User: The target is a colicin immunity domain-containing protein from Pseudomonas aeruginosa.

Target sequence: MSKAMVDLAKQLVESKIGGSEFASKFFSQWRAERASGQLRGDDKNLGSCLSELFSLADSCVDGERVNQSDLTEVELRAEVKSTLARFKYI

Starting minibinder: SLEELLAELGEPIANVLRRVGRRMGLSDEELEKVVKPIIEALKNGLESSEEEIKEIRENPQDFRAIYAVVKRLIETNSAVRAAFEKFRQ

Reply: All structures and binding effects discussed here are computed predictions, not measurements.

User: By your best estimate, does K71->L in the binder strengthen, weaken or preserve binding?

Reply: Strengthens, by this estimate, and it is kept. In helix 4, K71 has no stable partner, whereas leucine rests against target S51. A compact, uncharged side chain probably settles there more easily than flexible lysine.

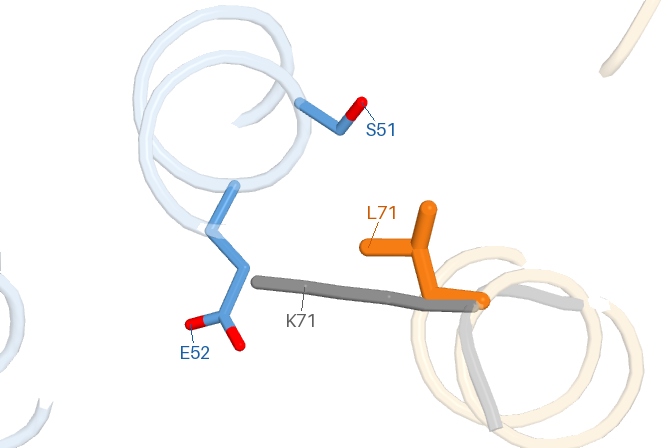
K71->L near target S51 and E52, with the old binder overlaid on the new pose: old side chain gray, new orange, target residues blue. Here and below, any dashes link polar atoms that lie close in one sampled model; the text follows the consensus of the predictions, so the two can differ.

User: What do F63->R and F84->Y together do to binding?

Reply: Improvement, as predicted, so both carry forward. In helix 4, F63 only grazes target S59 and S69, while arginine forms a salt bridge with target D58 and hydrogen-bonds to its backbone. In helix 5, F84 has no lasting contact, while tyrosine, with its added hydroxyl, meets target S51 and hydrogen-bonds to it. Either substitution could supply the gain.

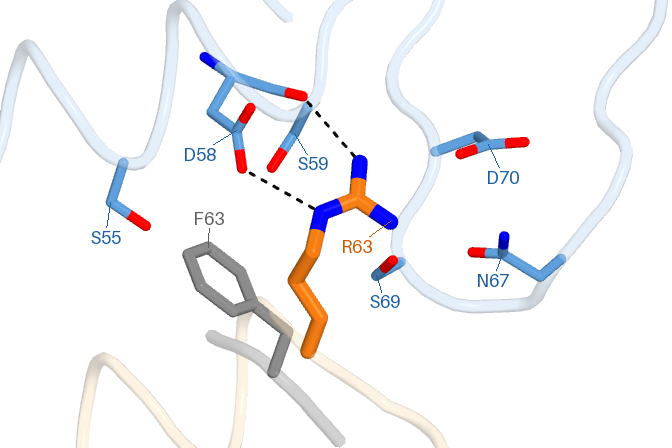
F63->R among target S55, D58, S59, N67, S69 and D70.

User: Which binds more strongly, Q61->N or the best design so far?

Reply: Neither; they look equivalent in the prediction, so Q61 stays. Neither amide engages the target from this binder loop.

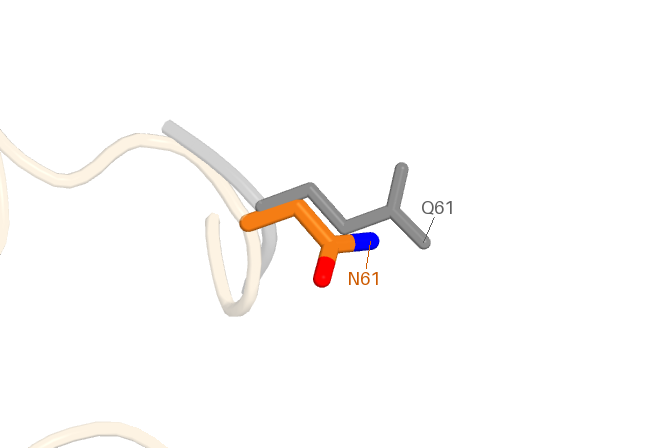
Q61->N, with no target residue near enough to draw.

User: Does combining L26->V and R88->K damage the interface?

Reply: Yes, predicted binding suffers greatly, and both are dropped. Binder loop residue L26 lies against target R34, which the shorter valine hardly reaches. In helix 5, R88 touches target W30, hydrogen-bonds to the L39 backbone and pairs with D42. Lysine keeps W30 and gains a backbone hydrogen bond with R34, but loses the other links. Charge alone may not replace arginine, though valine could share the blame.

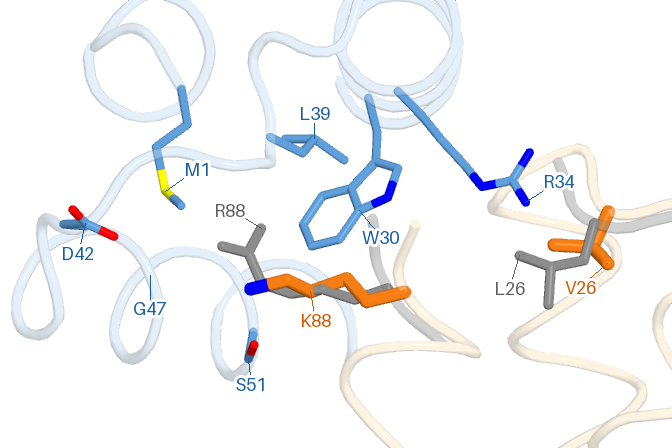
R88->K and L26->V, with target residues including W30, R34, L39 and D42.

User: Would Y67->F make the binder better?

Reply: Probably, yes: predicted binding improves, and this becomes the best design so far. Both rings sit against target S55 from helix 4, so the hydroxyl may be costly to bury there. Nearby, binder D62 gains contacts with target N67 and the S69 backbone.

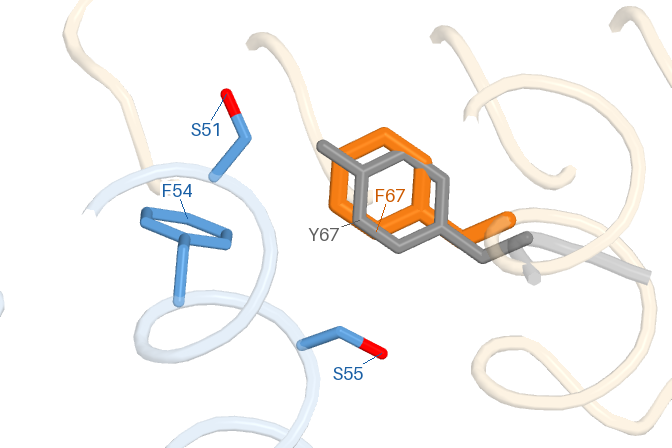
Y67->F beside target S51, F54 and S55.

User: Do you expect Y84->H to strengthen, weaken or preserve binding?

Reply: It weakens it sharply, by this estimate, so Y84 stays. Histidine loses both the packing and the hydrogen bond with target S51, probably because it is too short. Binder D62 also lets go of target N67 and S69.

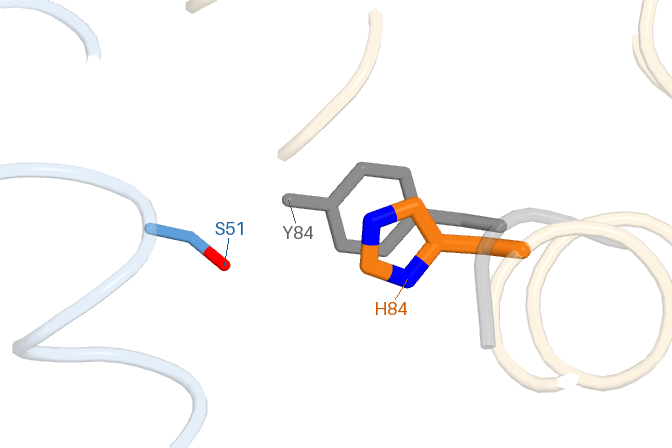
Y84->H beside target S51.

User: Give me a verdict on the combined effect of L26->A, E30->D, F67->L and E75->Y.

Reply: Decline, predicted to be steep; none is kept. Beforehand, binder L26 and E30 hold target R34 through packing and a salt bridge, F67 covers target S55, and E75 skims target K44 and S48. The candidate cannot be placed reliably, so its contacts are unknown. Shrinking several interface side chains may remove too much support.

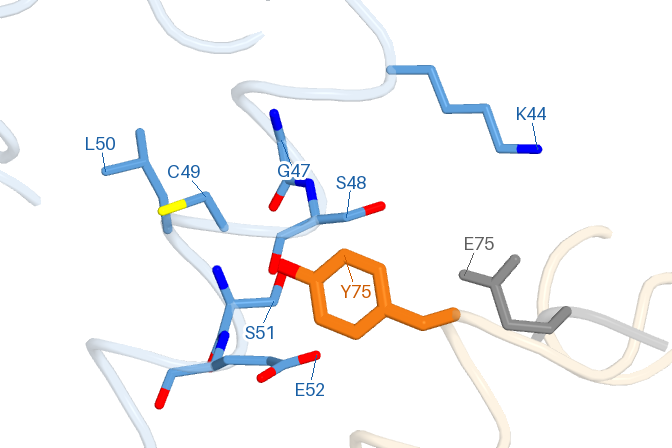
E75->Y overlaid on the earlier design's pose, near target residues including K44, G47, S48 and E52.

User: How does F67->H rank against the best design so far?

Reply: The best design so far is predicted to bind more strongly, so F67 stays. Histidine still meets target S55, but binder D62 loses target N67 and S69. As with tyrosine, a more polar ring seems less suited to this spot.

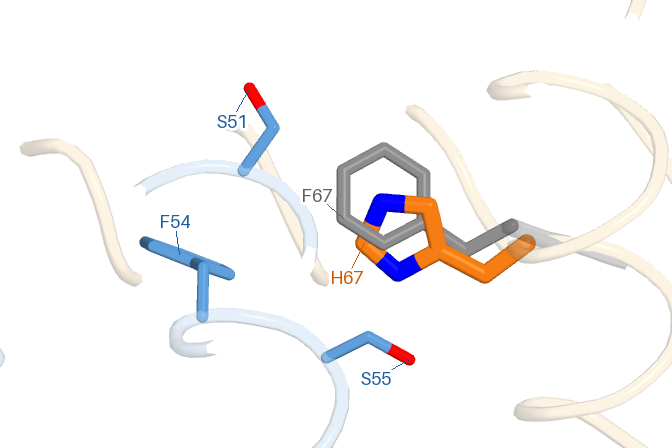
F67->H beside target S51, F54 and S55.

User: Would M24->E, R64->S, F67->H and Q89->K together harm the interface?

Reply: Yes, binding is expected to suffer badly, and all are discarded. Before the change, binder M24 lies against target W30 and F54, R64 reaches target S59, S69, L71 and E79, F67 meets target S55, and Q89 touches target R40. No trustworthy bound arrangement emerges for the candidate. F67->H is already unfavorable alone; putting a charge against aromatic rings and shortening R64 plausibly add to the cost.

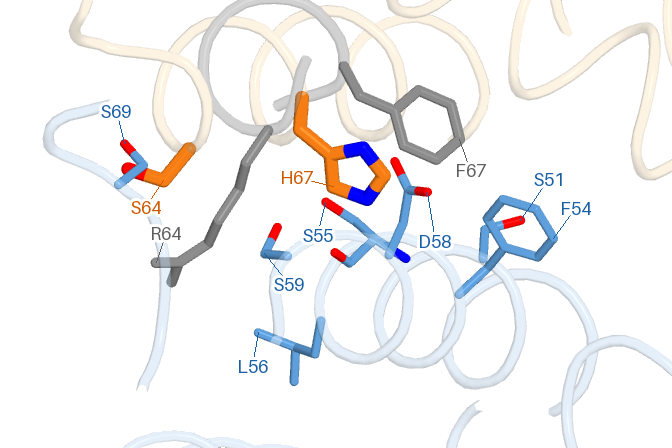
R64->S and F67->H overlaid on the earlier design's pose, near target residues including S55, D58, S59 and S69.

User: Would Q61->Y improve the binder?

Reply: Probably not; predicted binding looks unchanged, and Q61 remains. Glutamine brushes target N67, while tyrosine finds no steady partner. Binder D62 loses contacts here too, which suggests they matter little.

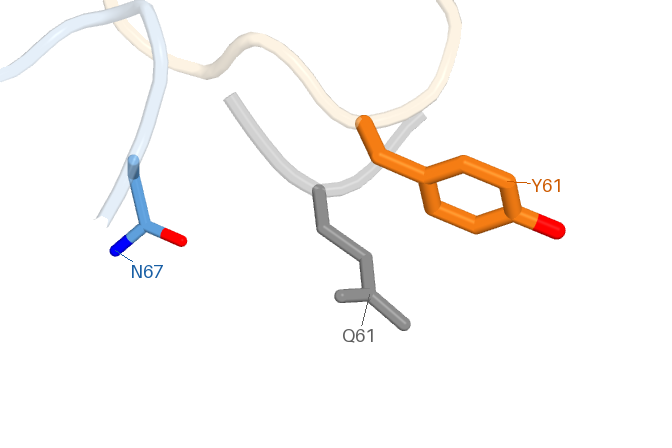
Q61->Y near target N67.

User: What is your estimate for R23->H with E75->I: stronger, weaker or preserved binding?

Reply: Much weaker, by this estimate, so neither is adopted. In helix 1, R23 lies across target F27 and F54 and forms a salt bridge with D58. Histidine keeps the aromatic contacts but offers D58 a hydrogen bond in place of the charge pair. Binder I75 touches target G47, where E75 only skimmed K44 and S48. The binder also shifts, and its E30 loses target R34. The missing salt bridges may explain the drop, but neither substitution is isolated.

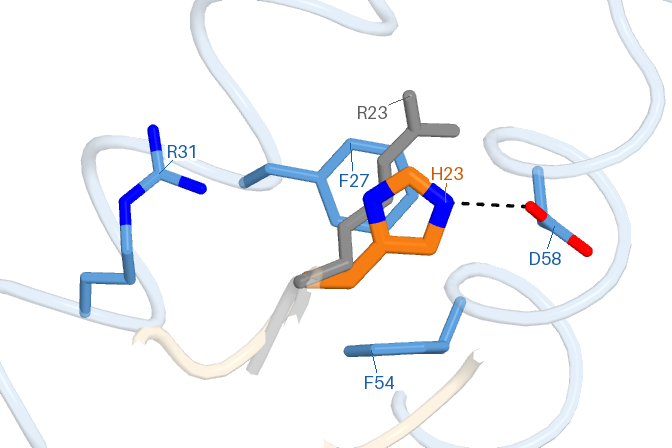
R23->H among target F27, R31, F54 and D58.

User: Sum up V20->G with G45->A.

Reply: Improvement, in the prediction, and both are kept. In helix 1, V20 presses on target F54, which glycine scarcely reaches; position 45 in helix 2 has no steady contact either way. Elsewhere, binder R19 gains packing with target D58, R64 a hydrogen bond to target S59, and E75 a salt bridge with target K44, while D62 loses its hold. The binder may settle differently, but the cause is unclear.

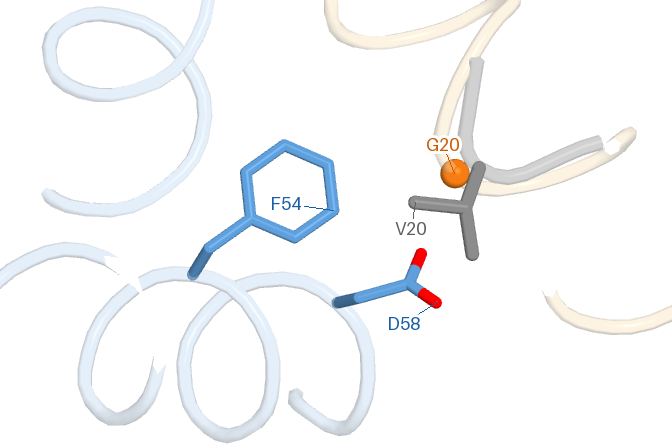
V20->G near target F54 and D58.

User: Which binds more strongly, a candidate with G20->A and L71->I or the best design so far?

Reply: Neither; their modelled binding is about equal, so G20 and L71 stay. Alanine restores packing with target F54, and isoleucine covers target S51 and E52 as leucine does. Binder E75 trades its salt bridge with target K44 for a position near the like-charged target E52, possibly offsetting any gain.

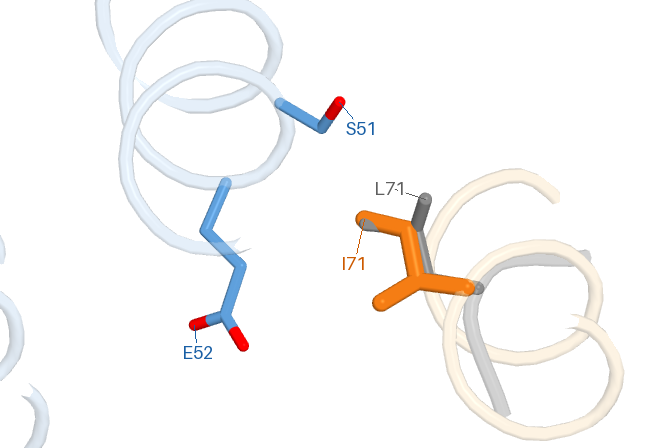
L71->I beside target S51 and E52.

User: Does Q61->N damage the interface in the present design?

Reply: No, predicted binding holds, though the substitution is not adopted. Again, neither loop residue has a stable target partner.

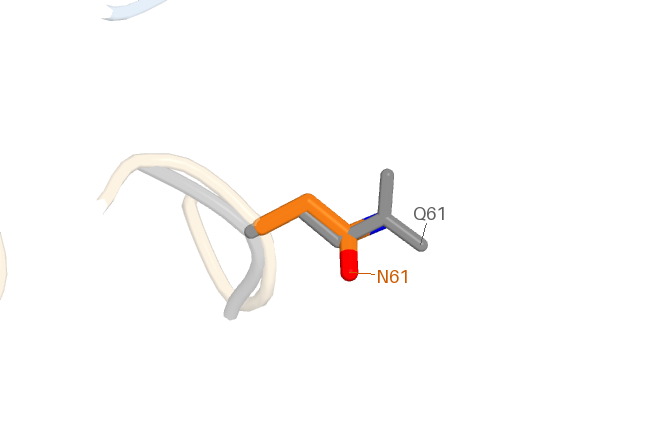
Q61->N, with no target residue within drawing distance.

User: Would Y84->W give a better binder?

Reply: Probably not; computed binding is about the same, so Y84 stays. Tryptophan preserves both the packing and the hydrogen bond with target S51, suggesting that either long aromatic donor can serve.

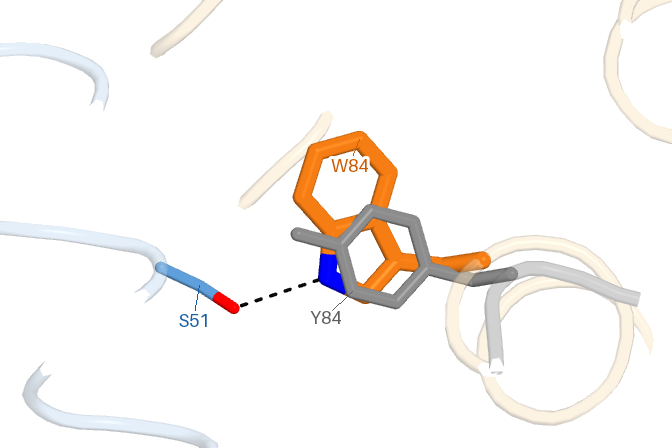
Y84->W beside target S51.

User: Do binder substitutions E52->D, Q61->N, D62->N and V70->I together strengthen, weaken or preserve binding?

Reply: They strengthen it, by this estimate, and all carry forward. In the loop, D62 only grazes target Q68 and S69, while N62 settles against S69. Binder positions 52 in helix 3, 61 in the loop and 70 in helix 4 have no steady contact before or after. Removing a negative charge near an acidic target region may help, but no single substitution can be credited.

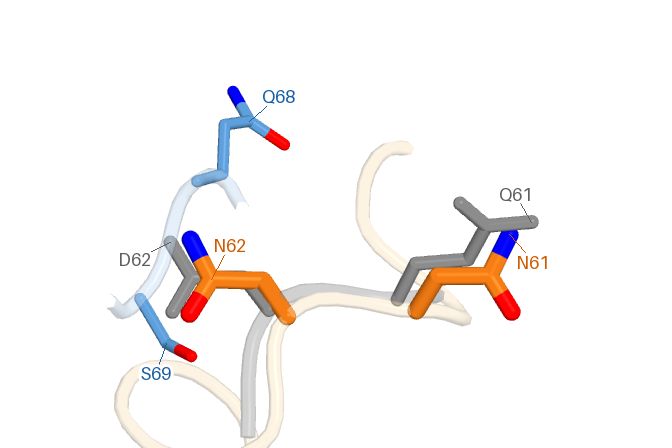
D62->N and Q61->N near target Q68 and S69.

User: What is the binding consequence of Y84->L?

Reply: Decline, according to the prediction, so tyrosine stays. Leucine has no hydrogen-bonding side chain and loses contact with target S51. Binder R88 also loses target W30 and the L39 backbone, so Y84 may help position helix 5.

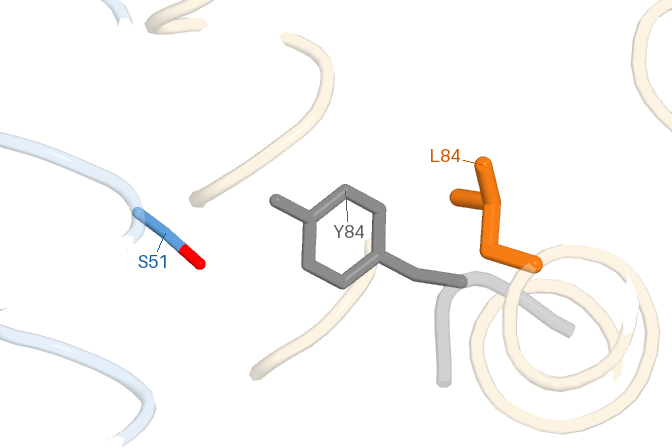
Y84->L beside target S51.

User: Which design is best overall?

Reply: The one carrying V20->G, G45->A, E52->D, Q61->N, D62->N, F63->R, Y67->F, V70->I, K71->L and F84->Y. It is predicted to bind far better than the start, with a confidently modelled interface.

Final sequence: SLEELLAELGEPIANVLRRGGRRMGLSDEELEKVVKPIIEALKNALESSEEDIKEIRENPNNRRAIFAVILRLIETNSAVRAAYEKFRQ

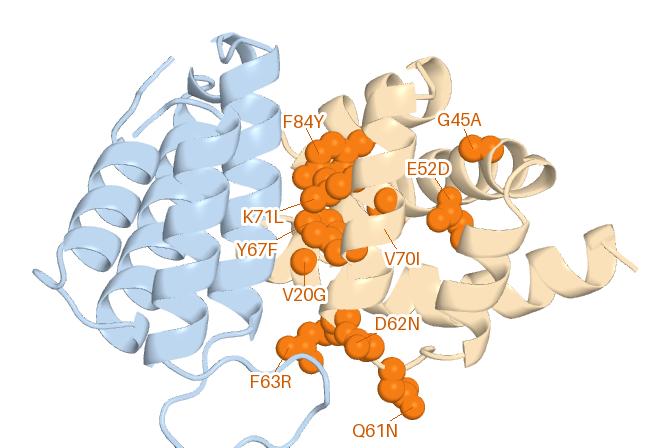
The final complex, with the target pale blue, the binder pale orange and side chains that differ from the start as orange spheres.

User: What does this target want from a binder?

Reply: The predictions favor nonpolar side chains against the target helix bearing S51, E52 and S55: phenylalanine at binder position 67 and leucine, or perhaps isoleucine, at 71. At 84 they favor tyrosine or tryptophan, which hydrogen-bond to target S51. Binder M24 covers target W30 and F54.

Around this center, the favored design pairs charges. Binder R19, R23 and R63 surround target D58, R88 pairs with target D42, and E30 holds target R34 with packing from L26. Binder R64 hydrogen-bonds to target S59 and the S69 backbone, while position 61 is tolerant.

The predictions disfavor polar rings at 67 and histidine or leucine at 84. With less certainty, since those substitutions come in groups, they also argue against a charge at 24 and against shortening binder R23, L26, E30, R64 or R88.